The site on bacterial thioredoxin addressed here poses a problem of mixed chemistry. Helices and loops bring leucine, valine and phenylalanine side chains together with serines, an arginine and the polar groups of the backbone. A binder has to cover the nonpolar parts while offering a partner to each polar group that it takes away from water.

The target sequence is: MEKISLADLDQKLLSSTFVILDFSSPGCAPCQKIAQGLPALLAELHPAAITAYEVDITREALIASRFFVLGVPTLILFKEGLEIGRFNSLPKTDTIKRLLS

The starting binder, an antibody Fv, is: VH: QVQLQESGPGLVKPSETLSLTCTVSGGSISGSVWSWIRQPPGKGLEWIGYINYLGRTKYNPSLKSRVTISVDTSKKQFSLKLSSVTAADTAVYYCARVNFLGPGPGLDIWGQGTMVTVSS VL: QSALTQPASVSGSPGQSITISCTGTSSDVGDYNYVSWYQQHPGKAPKFMIYDDSKRASGVSNRFSGSKSGNTASLTISGLQAEDEADYYCSSDTSTTPFAFGGGTKLTVL

A model of the two together, with the target as the first chain:
């Protein structure tokens, strides 16, 4: 999963109709579980154009501050650059599908 | 190294607006989240709200209708306005930095606090 | 009414260990609701002591330790000293506020 920096953030948030930012830190076991399960979730959503990026909060403090990410794991779902959902665990496919509609 | 200092009037009349400024020295205002907290005399701590370097805010739902927090990054300041105050708003007001570079947040640097009394 | 419950007071003698509890629901004090602890002496601002449940802030003595089990976070002070006499607050990120504070615990050193 591609990592992003502040310099790329605005462009990447508009890289697809839907974007997921996966906020993590090194050594975070729950973060690793989300990273392992996210590809399968995206495959189940396949007709939707969703791109996922990883944000390391220990390296990207300005991105974390921008979105008020106060802890990890945090997933944020964007539509056309606007936040439409936020989760502290890997959401069920149906939860995401309702937000995409 | 980073230091915070509250300033503003210590006495406010009922129904008026409480207005405070926090000045940040020894560091940048960007890359952090900046918070206001209050403590009525003899009581516990209550989180008021916070703001980031882009001016985005989040407020305690109990105060949201009366609170405005703003930021001036060039002056390294952020401010609190609390409208329609009553005696219940008498408190020591603190500004603090939100530390969120680890898995969870914390208020790692605090100002000294300023007492605001709401009285006729 | 606080979402986090702390005892109103605890006491101990110099040299003893004491523990201050902070209890909430699983959505307030659970695996992903990190707890921080603050010490406040009378007339002073709170001091950042513990974050991420168990990590000591810079300059904090190793006599202070934090832990969490189930829905209860704990601050333990070993080798109790007179200057430890203060109010102690826990805080966690909840669904409604990012800093829900406990009601505070007054520690008295006898």
């Amino acid at each position: 999963m591609e990592k992003i920096s502040l310099a790329d953030l605005d462009q990447k948030l508009l890289s697809s109709t839907f974007v997921i930012l996966d906020f993590s830190s090194p050594g975070c076991a729950p973060c690793q579980k989300i990273a392992q399960g996210l590809p399968a979730l995206l495959a189940e959503l396949h007709p939707a154009a969703i791109t996922a990026y990883e944000v390391d909060i220990t390296r990207e403090a300005l991105i974390a501050s921008r979105f008020f990410v106060l802890g990890v794991p945090t997933l944020i779902l964007f539509k056309e650059g606007l936040e439409i959902g936020r989760f502290n665990s890997l959401p069920k496919t149906d939860t995401i599908k309702r937000l995409l509609s | 190294q980073v230091q915070l200092q509250e300033s503003g009037p210590g006495l406010v009349k009922p129904s008026e607006t409480l207005s405070l400024t926090c000045t940040v020295s020894g560091g940048s205002i960007s890359g952090s989240v900046w918070s206001w907290i209050r403590q009525p005399p003899g009581k516990g701590l209550e989180w008021i709200g916070y703001i980031n370097y882009l001016g985005r805010t989040k407020y305690n739902p109990s105060l949201k209708s009366r609170v405005t927090i703003s930021v001036d990054t060039s002056k390294k300041q952020f401010s609190l306005k609390l409208s329609s105050v009553t005696a219940a708003d008498t408190a020591v007001y603190y500004c603090a930095r939100v530390n969120f570079l680890g898995p969870g947040p914390g208020l790692d640097i605090w100002g000294q606090g300023t007492m605001v009394t709401v009285s006729s | 009414q606080s979402a986090l419950t702390q005892p109103a007071s605890v006491s101990g003698s110099p040299g003893q260990s004491i523990t201050i509890s902070c209890t909430g629901t699983s959505s307030d004090v659970g695996d992903y609701n990190y707890v921080s602890w603050y010490q406040q002496h009378p007339g002073k601002a709170p001091k950042f002591m513990i974050y991420d449940d168990s990590k000591r802030a810079s300059g904090v003595s190793n006599r202070f330790s934090g832990s969490k089990s189930g829905n209860t976070a704990s601050l333990t002070i070993s080798g109790l000293q007179a200057e430890d006499e203060a109010d102690y607050y826990c805080s966690s990120d909840t669904s409604t506020t990012p800093f829900a504070f406990g009601g505070g615990t007054k520690l008295t050193v006898l």

Residues are numbered sequentially along each chain, not by an antibody convention. All structures are modelled, and every statement about binding is a prediction drawn from those models, not a measurement. Each mutant is made from the working design, the best one so far, and compared with it. At first this is the starting Fv, which the calculation cannot place on the target with confidence.

The first mutant has histidine in place of heavy-chain Asn52, in CDR-H2, and it ranks worse. A small amide becomes a bulkier imidazole ring. Neither version has a reliable position on the target, so no particular contact can be blamed, and asparagine stays.

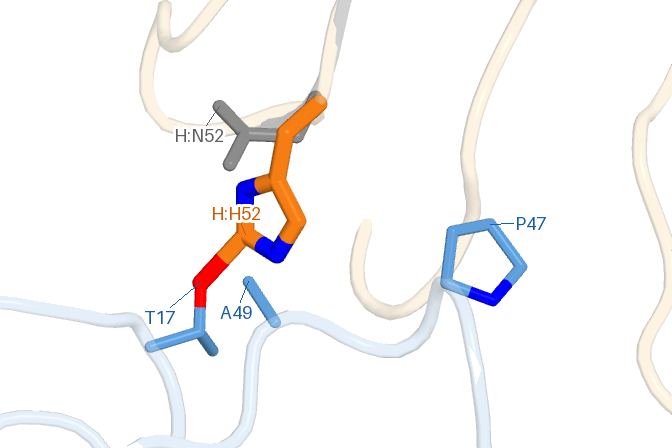
Histidine in place of heavy-chain Asn52 near target Thr17, Pro47 and Ala49, with the earlier binder laid onto the mutant's pose; in close-ups the old side chain is gray, the new one orange and the target's residues blue. Dashes in these pictures mark polar contacts in a single prediction; some don't hold up in repeat predictions, and the text doesn't count them.

Phenylalanine in place of the neighboring heavy-chain Tyr53 is disfavored by the calculation. The edit keeps the aromatic ring and removes the hydroxyl, the side chain's only polar group. The placement remains uncertain, so the result cannot be traced to a lost hydrogen bond. Tyrosine is retained.

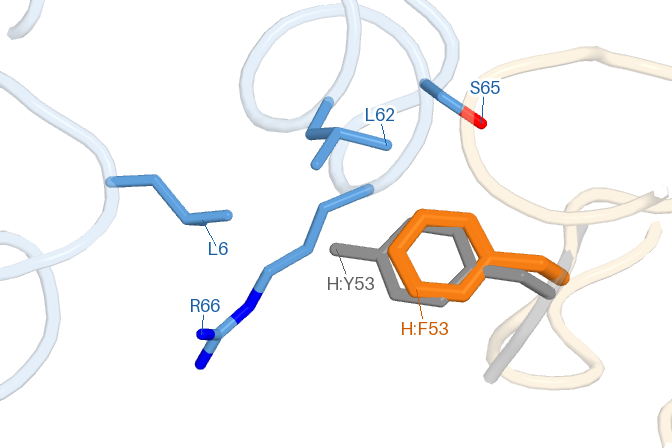
Phenylalanine in place of heavy-chain Tyr53, with target Leu6, Leu62, Ser65 and Arg66.

In CDR-H3, tyrosine in place of heavy-chain Pro105 comes out behind in the prediction. It frees a backbone that proline constrains and adds a large aromatic group, but the complex is still too poorly defined to show which change matters. The edit is dropped.

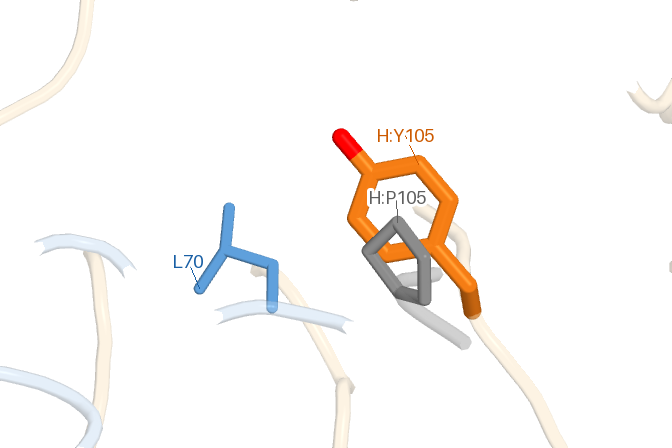
Tyrosine in place of heavy-chain Pro105, with target Leu70.

With threonine in place of heavy-chain Asn52, the mutant ranks worse. Threonine is polar too, but it branches close to the backbone and has a shorter reach. No trustworthy pose emerges to explain the difference.

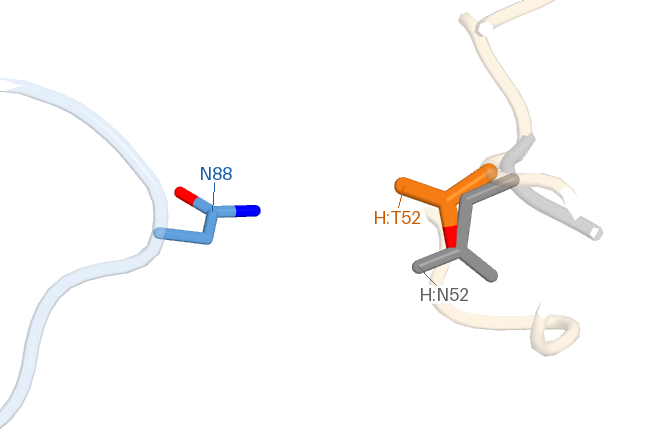
Threonine in place of heavy-chain Asn52 near target Asn88, with the earlier binder laid onto the mutant's pose.

Glutamine in place of heavy-chain Asn52 is also disfavored by the calculation. This edit preserves the amide and moves it outward by one methylene group. Although the binding mode is unresolved, the result suggests that an amide alone is not enough to stand in for asparagine.

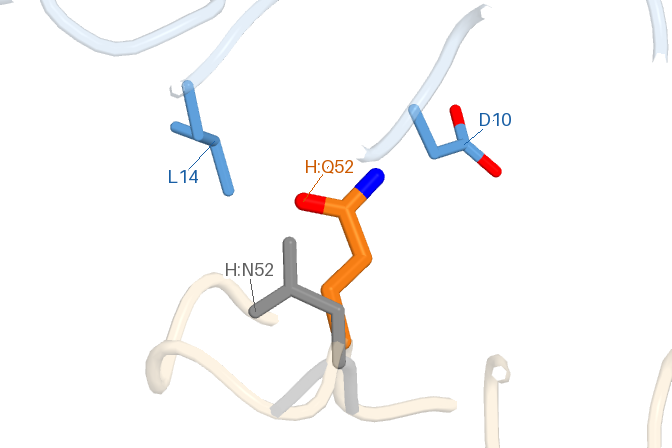
Glutamine in place of heavy-chain Asn52 near target Asp10 and Leu14, with the earlier binder laid onto the mutant's pose.

Threonine in place of heavy-chain Val33, in CDR-H1, comes out behind in the prediction. The two side chains have nearly the same shape, with a hydroxyl replacing a methyl. A preference for a nonpolar group is plausible, though there are no dependable contacts to confirm it. The starting Fv remains the working design.

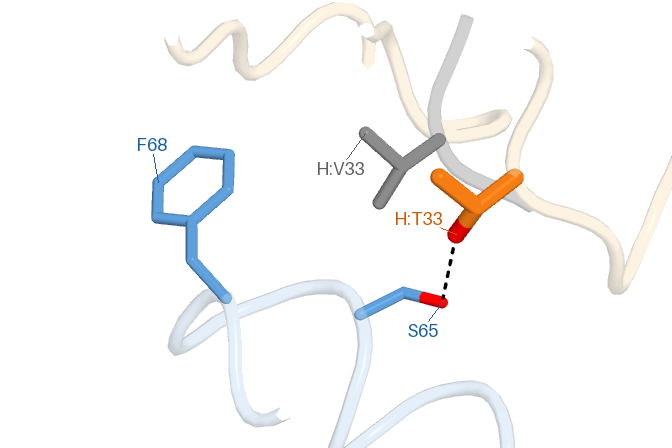
Threonine in place of heavy-chain Val33, with target Ser65 and Phe68.

Aspartate in place of light-chain Tyr32, in CDR-L1, ranks better. A large aromatic residue gives way to a short acidic one, and the Fv now takes up a confident position on the target. Asp32 itself only grazes target Asn88, too little contact to explain the gain. This mutant becomes the working design.

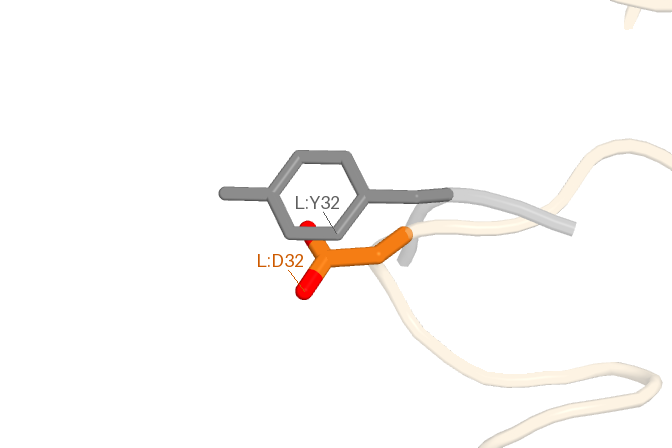
Aspartate in place of light-chain Tyr32, with the earlier binder laid onto the mutant's pose and no target residue near enough to be drawn.

Phenylalanine in place of heavy-chain Pro103, in CDR-H3, is favored by the calculation. Proline only brushes target Gly71, Val72 and Pro73, whereas the phenyl ring rests against target Cys28 and Val72. Both are good partners for a nonpolar ring, and covering them probably accounts for the improvement. The edit is carried forward.

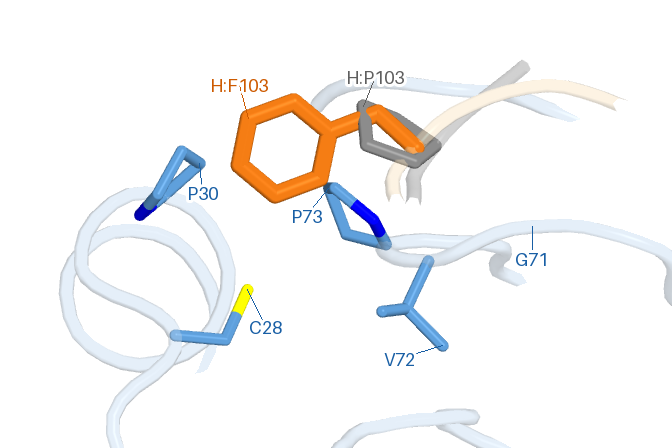
Phenylalanine in place of heavy-chain Pro103, with target Cys28, Pro30, Gly71, Val72 and Pro73.

The mutant with alanine in place of heavy-chain Pro105 comes out ahead in the prediction. Proline lies against target Leu70, and alanine keeps that contact while adding a hydrogen bond between its own backbone and that of Leu70. Elsewhere, heavy-chain Phe103 gains contact with target Gly27, and light-chain Tyr34 forms a hydrogen bond to the backbone of target Val72.

Unlike proline, alanine has a backbone NH to donate, which may let the loop settle more closely. Tyrosine has that NH too and ranked worse, albeit in the starting Fv, so small size probably matters as well. Ala105 joins the working design.

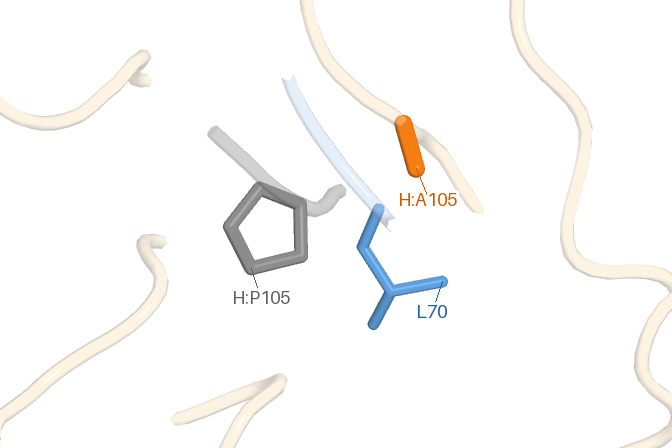
Alanine in place of heavy-chain Pro105, with target Leu70.

Histidine in place of light-chain Asn33, in CDR-L1, leaves the ranking essentially unchanged. Asparagine has no persistent contact with the target, and histidine reaches just far enough to skim target Asn88. So marginal a contact would be expected to add little, and the working design keeps asparagine.

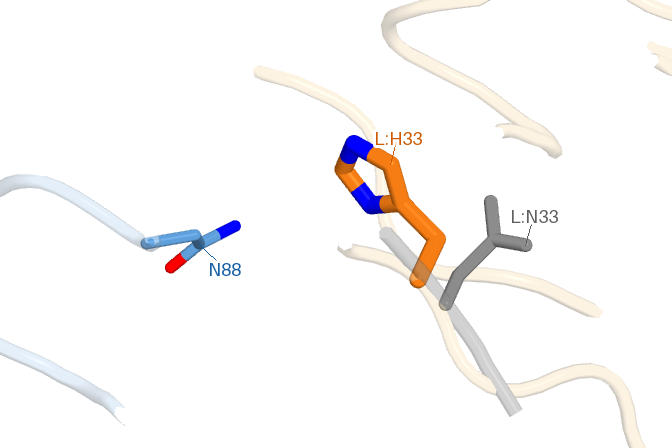
Histidine in place of light-chain Asn33, with target Asn88.

Aspartate in place of heavy-chain Asn52 is strongly disfavored by the calculation. In the working design, Asn52 hydrogen-bonds to the backbone of target Ser65 and Arg66 and sits against Ser65 and Phe68. With aspartate, the Fv can no longer be placed reliably.

Aspartate has almost the same shape, but it lacks the amide NH2 that can donate to backbone carbonyls and presents a negative charge instead. Histidine, threonine and glutamine can all donate hydrogen bonds, yet each ranked worse in the starting Fv. The position therefore seems to need both a donor and the particular reach of asparagine, which is retained.

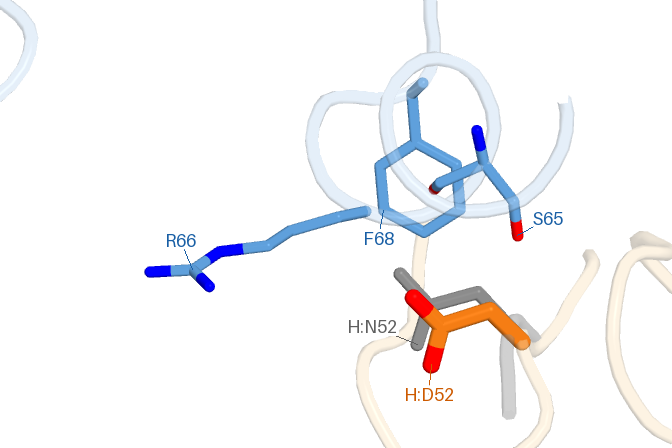
Aspartate in place of heavy-chain Asn52, with target Ser65, Arg66 and Phe68 and the mutant laid onto the working design's pose.

With glutamate in place of heavy-chain Ala105, the mutant ranks worse. The backbone hydrogen bond to target Leu70 disappears, and close packing against that leucine dwindles to a faint touch. A long, charged side chain is a poor match for a leucine and may hold the loop away. Together with the tyrosine result, this points to a compact residue here, and alanine stays.

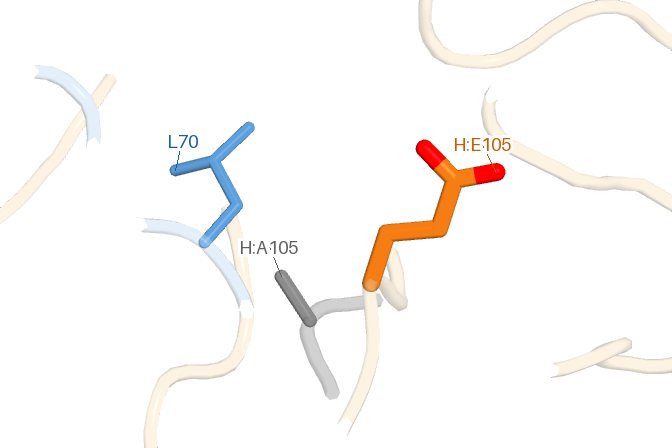
Glutamate in place of heavy-chain Ala105, with target Leu70.

Phenylalanine in place of heavy-chain Arg56, in CDR-H2, comes out far behind in the prediction. Arg56 hydrogen-bonds to the backbone of target Arg66 and lies against target Phe68, at the price of bringing two positive charges close together. Phenylalanine removes that repulsion but cannot make the side-chain hydrogen bond, and the mutant has no well-defined pose. The arginine's contacts apparently outweigh the cost of its charge, and it is kept.

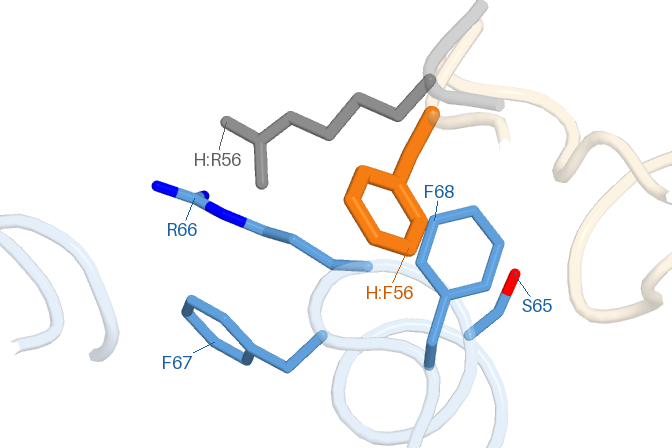
Phenylalanine in place of heavy-chain Arg56, with target Ser65, Arg66, Phe67 and Phe68 and the mutant laid onto the working design's pose.

A mutant combining isoleucine in place of heavy-chain Phe100 with serine in place of heavy-chain Phe103, both in CDR-H3, ranks about level with the working design. Phe100 contacts target Ile57, Val69, Leu70 and Gly71, of which isoleucine retains Ile57 and Leu70. Serine keeps the backbone hydrogen bond that Phe103 now makes with target Val72, but gives up the ring's packing against Ser25, Gly27, Cys28 and Val72. The lost contacts do not explain a level result. One edit may offset the other, but their effects cannot be separated, and the pair is not adopted.

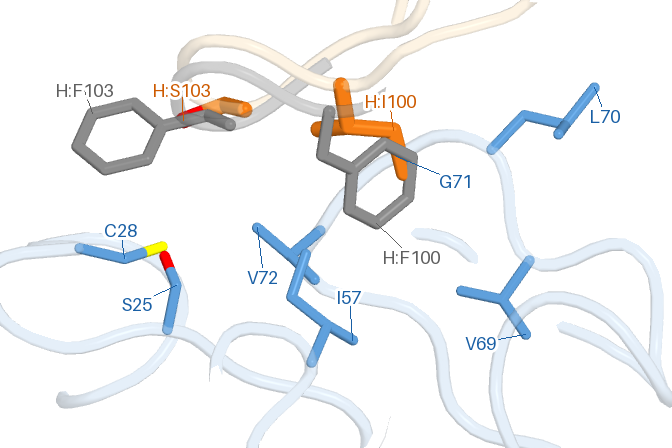
Isoleucine in place of heavy-chain Phe100 and serine in place of heavy-chain Phe103, with target Ser25, Cys28, Ile57, Val69, Leu70, Gly71 and Val72.

Isoleucine in place of heavy-chain Phe100, together with histidine in place of light-chain Asn33, is favored by the calculation. Ile100 again meets target Ile57 and Leu70 while losing Val69 and Gly71, and His33 again just reaches target Asn88. A branched aliphatic side chain may fit the target's isoleucine and leucine better than a flat ring does, though the contacts alone do not show this. His33 made no clear difference by itself, which hints at a role for Ile100, but isoleucine is never tested alone and the gain belongs to the pair. Both edits are kept.

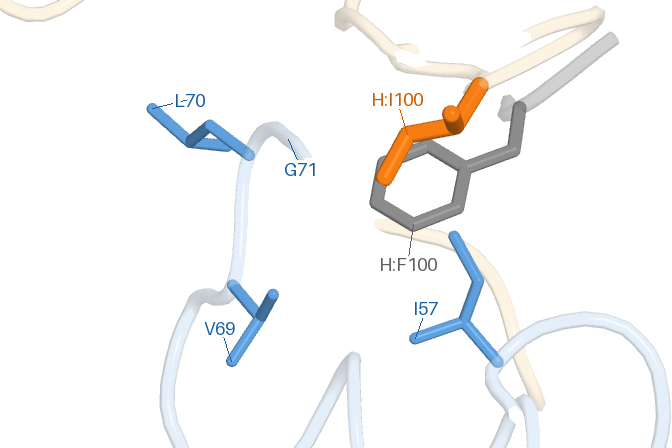
Isoleucine in place of heavy-chain Phe100, with target Ile57, Val69, Leu70 and Gly71.

This mutant is the best design overall. It carries light-chain Asp32 and His33 and heavy-chain Ile100, Phe103 and Ala105, ranks far better than the starting Fv, and has a confidently predicted interface.

Its sequence is: VH: QVQLQESGPGLVKPSETLSLTCTVSGGSISGSVWSWIRQPPGKGLEWIGYINYLGRTKYNPSLKSRVTISVDTSKKQFSLKLSSVTAADTAVYYCARVNILGFGAGLDIWGQGTMVTVSS VL: QSALTQPASVSGSPGQSITISCTGTSSDVGDDHYVSWYQQHPGKAPKFMIYDDSKRASGVSNRFSGSKSGNTASLTISGLQAEDEADYYCSSDTSTTPFAFGGGTKLTVL

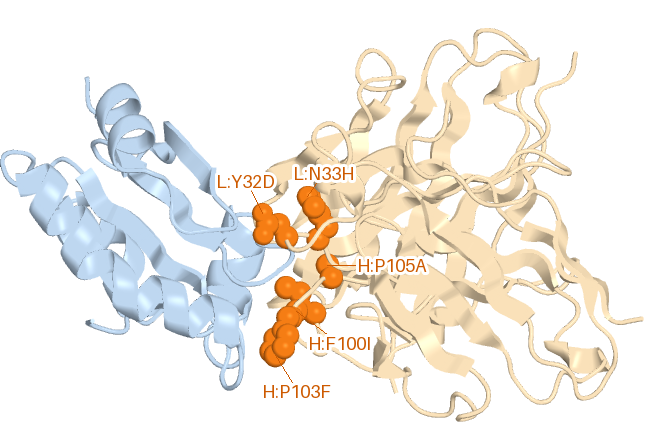
The whole final complex, with the target pale blue, the binder pale orange and the side chains that differ from the start shown as orange spheres.

Against this target, the predictions favor a binder that pairs hydrogen bonds to exposed backbone with nonpolar packing, mostly through the heavy chain. Along the target stretch from Leu62 to Phe68, they favor side chains that can donate hydrogen bonds: heavy-chain Asn52 for the backbone of Ser65 and Arg66, Arg56 for that of Arg66, and Tyr53 for that of Leu62. Heavy-chain Val33 adds nonpolar cover over target Ser65 and Phe68. Heavy-chain Ser32, Tyr50 and Leu54 support this region in the model, although they are never varied.

Around target Leu70 and Val72, the predictions favor hydrophobic side chains in CDR-H3 and backbone that is free to pair with the target's. Heavy-chain position 100 suits a nonpolar residue against Ile57 and Leu70, position 103 an aromatic ring against Cys28 and Val72, and position 105 a small residue with a free NH beside Leu70. Light-chain Pro98 also rests on target Leu70, and light-chain Tyr34 bonds to the backbone of target Val72. Aspartate is preferred to tyrosine at light-chain position 32, for reasons the contacts leave open.

The predictions argue against changing the length or chemistry of heavy-chain Asn52, exchanging Arg56 for a nonpolar ring, removing the hydroxyl of Tyr53, making Val33 polar, or putting a bulky or acidic side chain at heavy-chain position 105.